# A minibinder against a limonene-1,2-epoxide hydrolase domain protein

One aspartate stands out in this site, an acidic group on a strand among phenylalanines. The target is a limonene-1,2-epoxide hydrolase domain-containing protein from Actinomycetes, and the binder is an 87-residue helical miniprotein. Nothing here is measured: every structure and every effect on binding is a model's prediction.

Target sequence: MNTDPLAVVRDFFAHFGPTHDDMVATARRLCHDDLWWASGGFDPPRVTSLDQLVTDLENARARKGVAGFRFELVHAAADGPYVLTERFDDSVDDHGRLLHSFKVMGTLKVEHGRIRWARDYFYDTREFAEQYLPEDFAADRSPILDDLMRAGD

Starting binder: SGEAFELIAKLFEAKEEEREAILKRLLSALRKHVEELTVEQAQELIERLGEFAKQTPSSTFTPVSKEAIYAIFEVLHIHLIKEMYGN

The predicted pose of the binder on its target:
Amino acid sequence: MNTDPLAVVRDFFAHFGPTHDDMVATARRLCHDDLWWASGGFDPPRVTSLDQLVTDLENARARKGVAGFRFELVHAAADGPYVLTERFDDSVDDHGRLLHSFKVMGTLKVEHGRIRWARDYFYDTREFAEQYLPEDFAADRSPILDDLMRAGD
Amino acid sequence: SGEAFELIAKLFEAKEEEREAILKRLLSALRKHVEELTVEQAQELIERLGEFAKQTPSSTFTPVSKEAIYAIFEVLHIHLIKEMYGN
């Protein structure tokens, strides 16, 4: 068992998908049973156990057509047991076809070689919209560096 | 649901002076009903709205229309986050 927090988190995002079975197997291997995961920072986290995460994944596939994810871990840095990440979370269907790409920053805490909790923040919704809008849509549009962020685009 | 897709279709056919009203109706409909959309439907609406914006000269939108467009993307983006990361 590798207990290095950065190695654990890299392993997780490398294998947490793209298939449903990959996601479940990786979550059971690399997460604590009492996992806490807050996505978006909105409401109290819906994921307060590993079993809830697995149930949510089953529901997403059965009801929403989301078979899994691919992750591009653009940057990661450890601060003791904490791992700070900047990544793209690409949801995929049963054929591996991209459904949607999320730009995410998140912090994970690793305890005893397993992820104990995670908190994700999605990039500003204005920046999200701007990837679909013409460059001159907003007069004050900031430069977008996505190509410089993604390795091998 | 079906109302959002009808409003998007109307937007493509709309005269410049009709756009703001249609966008406000679309935003209102999505704020009320976005939870009824599948991931695929939300993505289609995102892509259709982006297509409309890219084929329409940006200077022909009022500031209110531009803000409505951003708000519609926000509602859809939050929905996708909830659908893919939660219940």
């Amino acid at each position: 068992m590798n207990t290095d927090p950065l190695a654990v988190v890299r392993d997780f995002f490398a294998h947490f998908g793209p298939t449903h079975d990959d996601m479940v197997a990786t979550a059971r291997r690399l997460c604590h049973d009492d996992l806490w995961w807050a996505s978006g920072g909105f409401d109290p986290p819906r994921v307060t156990s590993l079993d809830q995460l697995v149930t949510d994944l089953e529901n997403a596939r059965a009801r929403k057509g989301v078979a899994g994810f691919r992750f591009e871990l653009v940057h990661a840095a450890a601060d003791g047991p904490y791992v700070l990440t900047e990544r793209f979370d690409d949801s995929v269907d049963d054929h591996g076809r991209l459904l949607h790409s999320f730009k995410v920053m998140g912090t994970l805490k690793v305890e005893h070689g397993r992820i104990r909790w995670a908190r994700d923040y999605f990039y500003d919704t204005r920046e999200f919209a701007e990837q679909y809008l013409p460059e001159d849509f907003a007069a004050d549009r900031s430069p977008i560096l996505d190509d410089l962020m993604r390795a091998g685009d | 649901s079906g109302e959002a897709f009808e409003l998007i279709a109307k937007l493509f056919e709309a005269k410049e002076e009709e756009r703001e009203a249609i966008l406000k109706r679309l935003l209102s409909a999505l704020r009320k009903h976005v939870e009824e959309l599948t991931v695929e439907q939300a993505q289609e609406l995102i892509e259709r709205l982006g297509e409309f914006a890219k084929q329409t000269p940006s200077s022909t939108f009022t500031p209110v229309s531009k803000e409505a467009i951003y708000a519609i993307f926000e509602v859809l983006h939050i929905h996708l986050i909830k659908e893919m990361y939660g219940n």

The binder approaches mainly through helices 3 and 4. The end of helix 4 meets the target's strands around that aspartate, D89, while its earlier turns lie along target residues T125 to F137. Each trial makes substitutions in the reference, the best design so far, and is compared with it.

## Trial 1: F73M, N87R

Here F73M and N87R are examined, and predicted binding is about unchanged. On helix 4, F73 touches target F128, A129, Y132 and L133, whereas methionine keeps only A129. Terminal R87 puts a positive charge beside target R46. New contacts elsewhere, including binder I69 with target L133, may compensate. The starting design remains the reference.

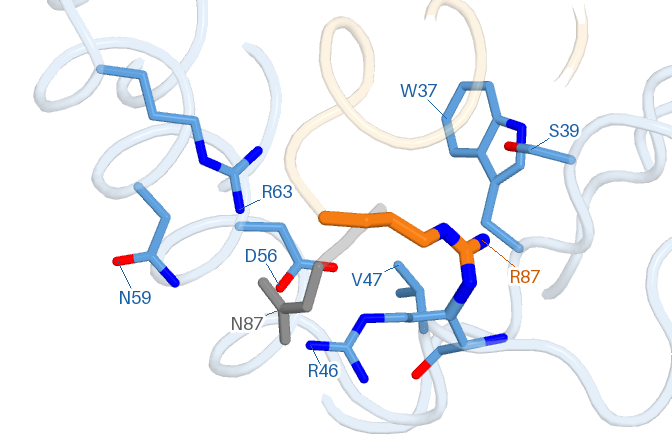
N87R near target R46 and R63, with the old side chain gray, the new one orange and target residues blue. In every panel, a dashed line is a polar contact in that particular model; the text goes by what most predictions agree on, which may be fewer bonds.

## Trial 2: Q43N, M84L

With Q43N and M84L, predicted affinity rises. On helix 3, the shorter N43 trades a hydrogen bond to the backbone of target L99 for one to H100. On helix 4, L84 gives up target H100 but keeps V66, S91 and F102, a mostly nonpolar patch that may suit the less flexible leucine. Either could be responsible, and both enter the reference.

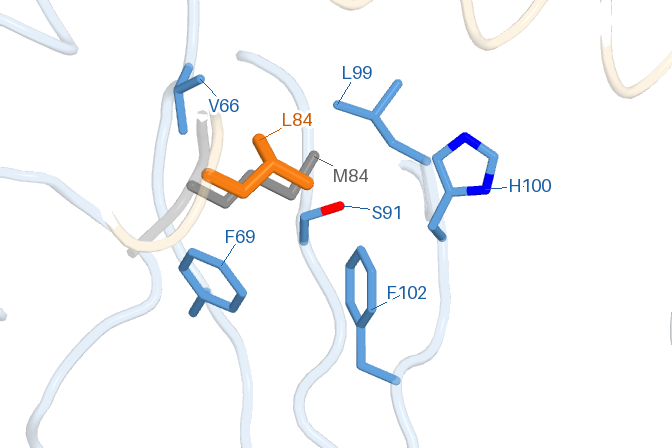
M84L among target V66, S91, H100 and F102.

## Trial 3: H77A, L84I

H77A and L84I together are predicted to make a far poorer binder. Midway along helix 4, H77 lies against target F102 and F128; alanine reaches only F128. I84 exchanges target S91 for F69. Removing a ring from between aromatic neighbors is a plausible cost, but this pair cannot assign blame. Neither is kept.

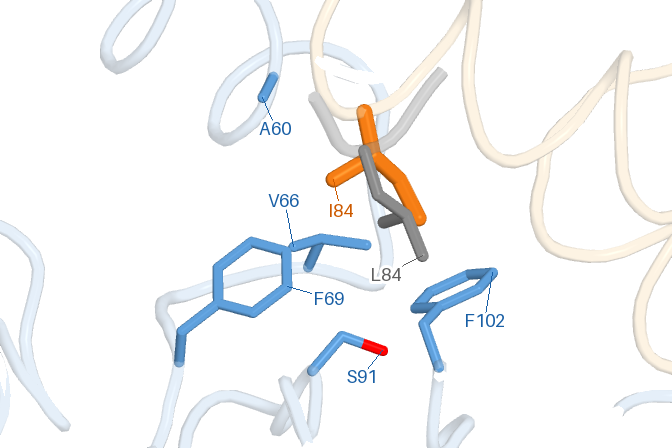
L84I beside target V66, F69, S91 and F102.

## Trial 4: E35D, H77A

The model says E35D with H77A weakens the interface. Position 35, on helix 2, has no lasting target contact with either side chain. A77 touches target T125 and F128 but loses F102, as does binder L80. This points toward the missing histidine, and the reference stands.

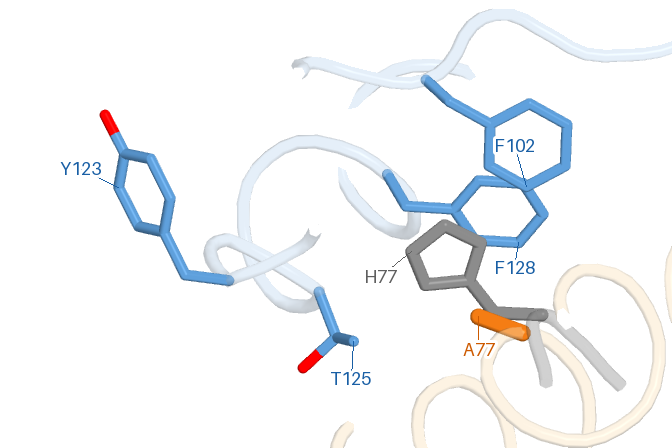
H77A with target F102, T125 and F128.

## Trial 5: R25Q, H77A

The R25Q, H77A variant is predicted to bind less tightly than the reference. Position 25, also on helix 2, stays clear of the target, and binder positions 77 and 80 again lose target F102. The same decline with a different remote partner suggests that alanine is too small here. Both are discarded.

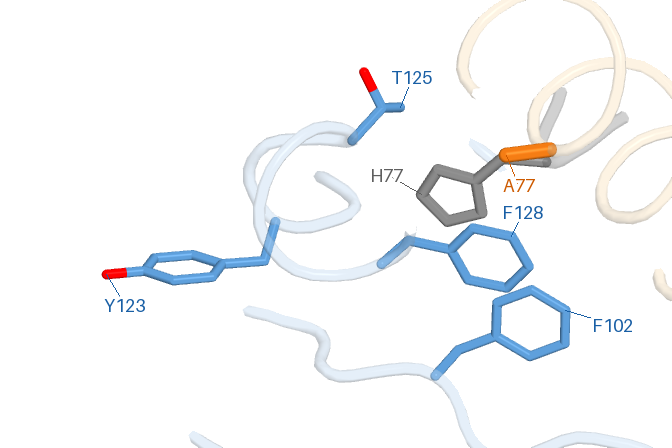
H77A facing target F102, Y123 and F128.

## Trial 6: L80G, I81V

Here L80G and I81V are examined, and predicted binding drops sharply. On helix 4, L80 covers target H100 and F102, while I81 meets F42, F102 and F122. The variant cannot be placed reliably. Both substitutions strip nonpolar bulk, and glycine may also loosen the helix. The reference is unchanged.

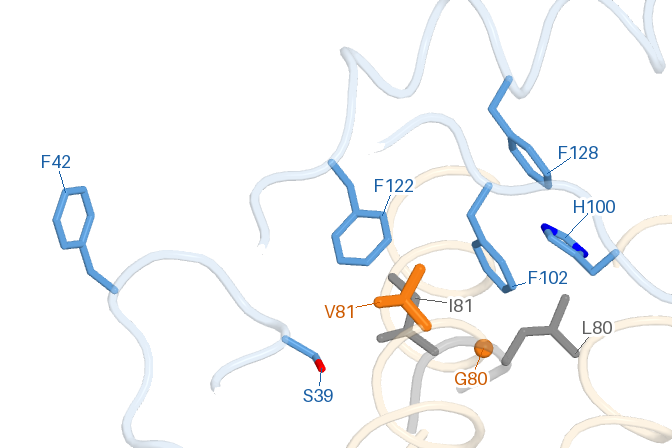
L80G and I81V near target F42, H100, F102 and F122.

## Trial 7: F73L, Y85Q

With F73L and Y85Q, predicted affinity falls steeply. Y85, at the end of helix 4, sits among target F69, F102 and F122 and hydrogen-bonds to D89; F73 meets target A129, Y132 and L133. No dependable pose emerges. Since methionine was tolerated at 73, losing the tyrosine is the likelier cause. Neither is retained.

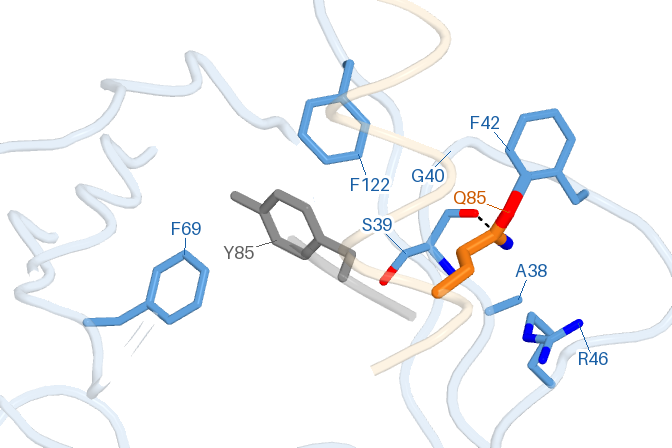
Y85Q near target S39, F69 and F122.

## Trial 8: L80Q, E83L

L80Q and E83L are expected to give a much poorer binder. Glutamine puts a polar amide where leucine covers target H100 and F102, and leucine at 83 cannot form the glutamate's salt bridge with target K64. Either mismatch could explain why the binding geometry becomes uncertain. The reference stays.

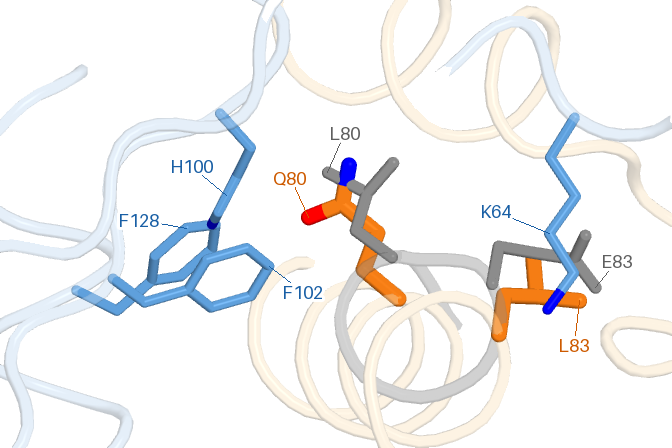
L80Q and E83L beside target K64, H100 and F102.

## Trial 9: V39I, L84I

The model says V39I with L84I greatly strengthens the interface. On helix 3, the longer I39 reaches target L99, where valine has no lasting contact. I84 adds target F69 while keeping V66, S91 and F102, and binder Y70 gains a hydrogen bond to target E130.

Fuller nonpolar packing probably helps, though neither substitution is isolated. L84I also appeared in trial 3, so its value may depend on retaining H77 or adding I39. This variant becomes the reference.

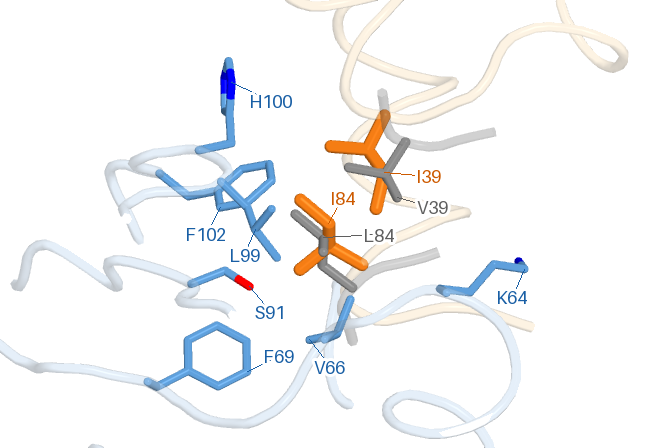
V39I and L84I with target V66, F69, L99 and F102.

## Trial 10: N43F, Y85H

The N43F, Y85H variant is expected to bind far less tightly, and its placement is unreliable. Phenylalanine cannot supply the hydrogen bonds that N43 now makes to target H100 and the L99 backbone. Histidine keeps a ring at 85 but may be too short to reach target D89. Neither is adopted.

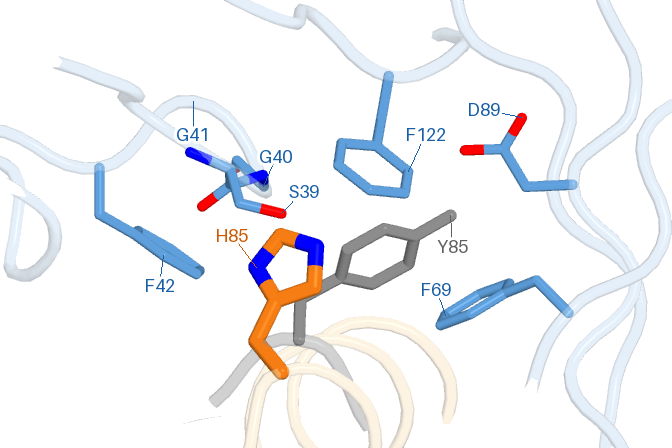
Y85H, overlaid on the earlier design's pose, near target F69, D89 and F122.

## Trial 11: I39L, Y85D

Here I39L and Y85D are examined, and predicted binding is greatly diminished, with no trustworthy pose. Leucine is a conservative change beside target L99. Aspartate, however, replaces an aromatic hydrogen-bond donor with a negative charge near target D89, which seems the more damaging step. The reference holds.

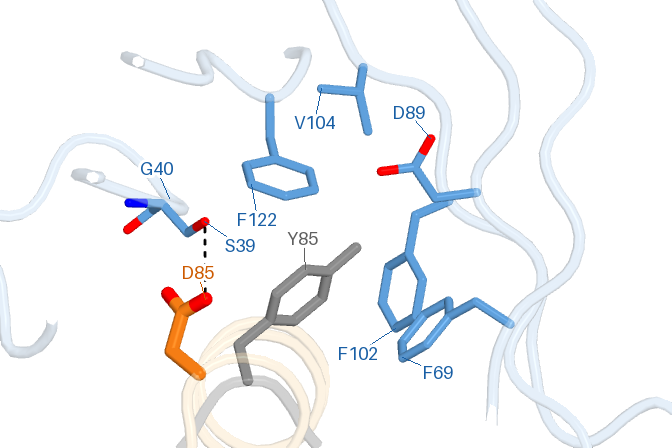
Y85D among target F69, D89, F102 and F122.

## Trial 12: L80P, N87D

With L80P and N87D, predicted affinity plunges and the model settles on no clear arrangement. N87 only grazes target P44 and R46, whereas L80 rests on H100 and F102. Proline probably both disrupts helix 4 and uncovers that surface. Both are dropped.

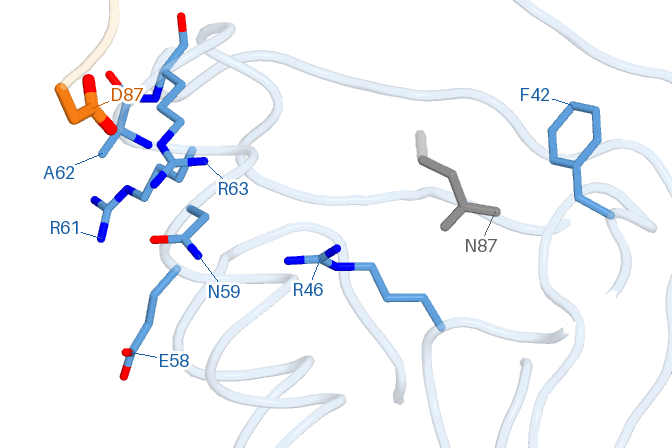
N87D, overlaid on the earlier design's pose, near target F42, R46 and R63.

## Trial 13: I69V, I84V

I69V and I84V are predicted to make a poorer binder. Each removes one carbon from helix 4. V69 still touches target F137, but V84 loses S91, and binder Y70 parts from target E130. Looser packing at 84 is a reasonable but unproven explanation. The reference keeps both isoleucines.

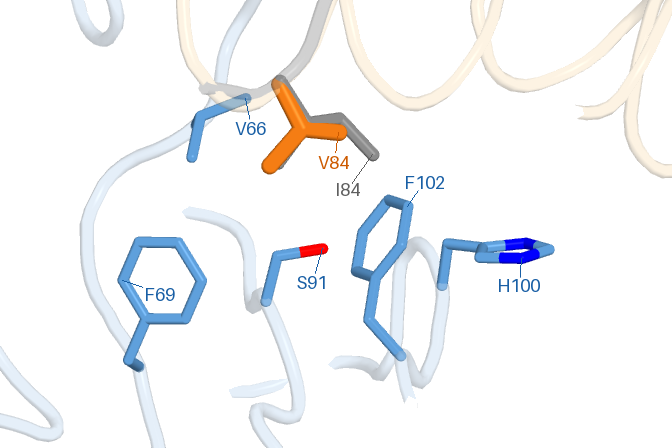
I84V beside target V66, F69, S91 and F102.

## Trial 14: E83Q, Y85R

The model says E83Q with Y85R severely weakens the interface, leaving the pose unresolved. Glutamine removes the charge that pairs with target K64. Arginine could in principle pair with target D89, but is probably a poor substitute for a ring among phenylalanines. Neither carries forward.

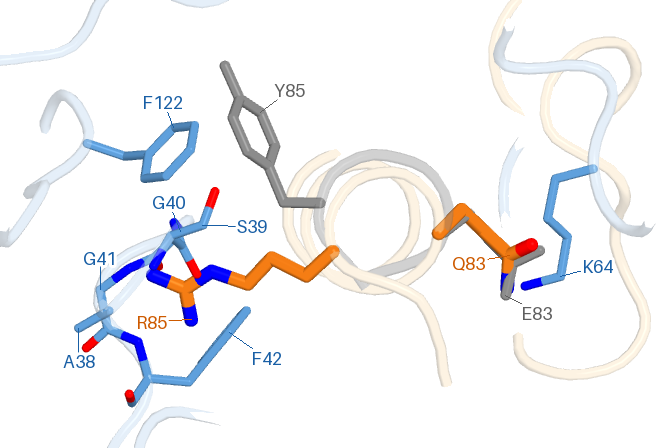
E83Q and Y85R, overlaid on the earlier design's pose, near target K64, F42 and F122.

## Trial 15: E67N, Y70N

The E67N, Y70N variant is predicted to bind much less tightly. Early in helix 4, N67 loses the salt bridge to target R126. Y70 spans target R126, A129, E130, L133 and F137, whereas asparagine merely brushes A129, L133 and F137. Binder K66 also loses its hydrogen bond to the F137 backbone. This whole end appears to loosen, and the reference stands.

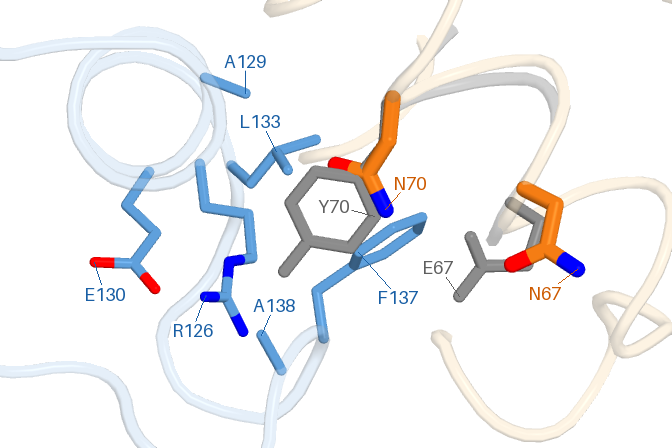
E67N and Y70N along target R126, E130, L133 and F137.

## Trial 16: Y85W, N87T

Here Y85W and N87T are examined, and predicted binding is much reduced. Tryptophan keeps target F69 and F122 and reaches F71, but loses F102 and the hydrogen bond to D89. T87 gains a hydrogen bond to target K64. Aromatic bulk alone seems insufficient at 85, and neither is kept.

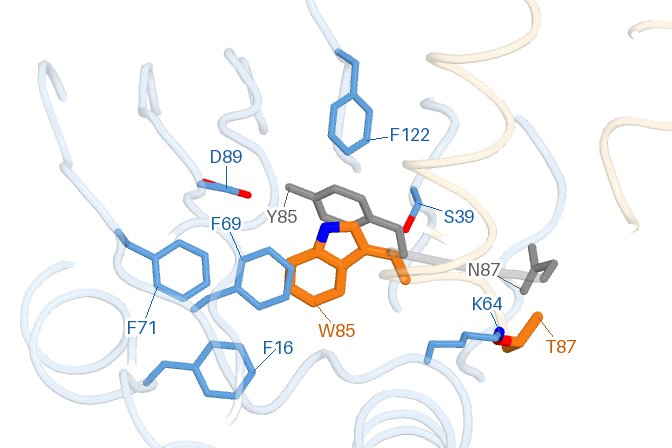
Y85W and N87T with target K64, F69, F71 and D89.

## Trial 17: S58T, Y85N

With S58T and Y85N, predicted affinity falls a long way, and no convincing pose remains. Loop residue S58 hydrogen-bonds to target D136, and threonine retains a hydroxyl. Asparagine has neither tyrosine's ring nor its reach toward target D89, making it the stronger suspect. The reference is unchanged.

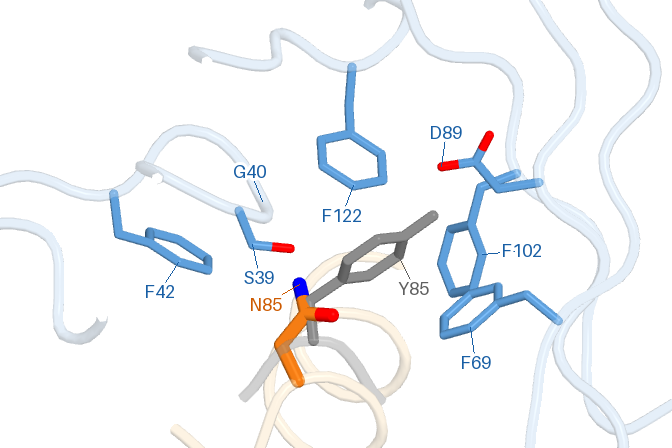
Y85N, overlaid on the earlier design's pose, near target F69, D89 and F102.

## Trial 18: R31E, A71G

R31E and A71G are expected to make a better binder. Neither position, on helices 2 and 4 respectively, touches the target steadily before or after, and binder Y70 loses its hold on target E130. The contacts do not explain the gain. Both enter the reference.

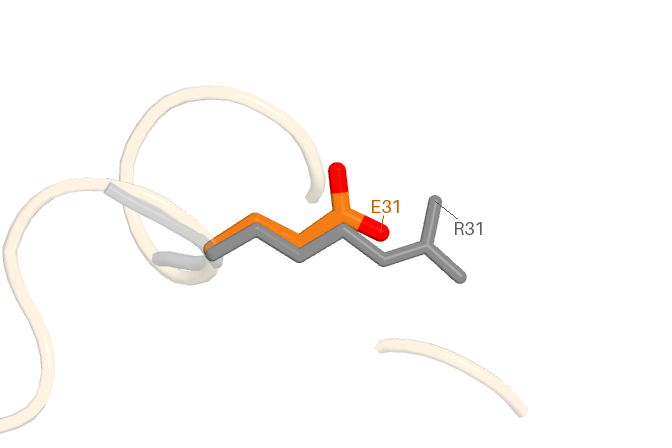
R31E, with no target residue close enough to be drawn.

## What the target wants

The best design comes from trial 18 and carries R31E, V39I, Q43N, A71G and M84I. It is predicted to bind far better than the start, with a confidently modelled interface.

Final binder: SGEAFELIAKLFEAKEEEREAILKRLLSALEKHVEELTIEQANELIERLGEFAKQTPSSTFTPVSKEAIYGIFEVLHIHLIKEIYGN

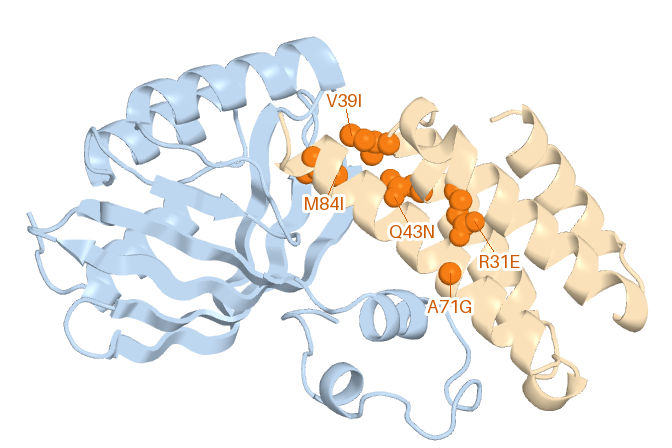
The final complex, with the target pale blue, the binder pale orange and side chains that differ from the start as orange spheres.

The predictions favor helix 4 as the main binding surface. At binder position 85 they favor tyrosine, with its ring among target F69, F102 and F122 and its hydroxyl bonded to D89. Every replacement fares far worse, though always alongside another substitution. Nearby, they favor nonpolar L80, I81 and I84 around target F102, and a side chain larger than alanine, here histidine, at 77.

Farther along, the favored design lays binder Y70 on target A129, L133 and F137, while neighboring position 73 appears to tolerate methionine. Binder E67 and E83 pair with target R126 and K64, and N43 hydrogen-bonds to target L99 and H100. I39 arrives with the largest predicted gain, although its contact with target L99 does not persist in the final model.

The predictions discourage shrinking helix 4's contact residues, putting glycine, proline or glutamine at 80, and exchanging Y85 for a charged, shorter or bulkier side chain.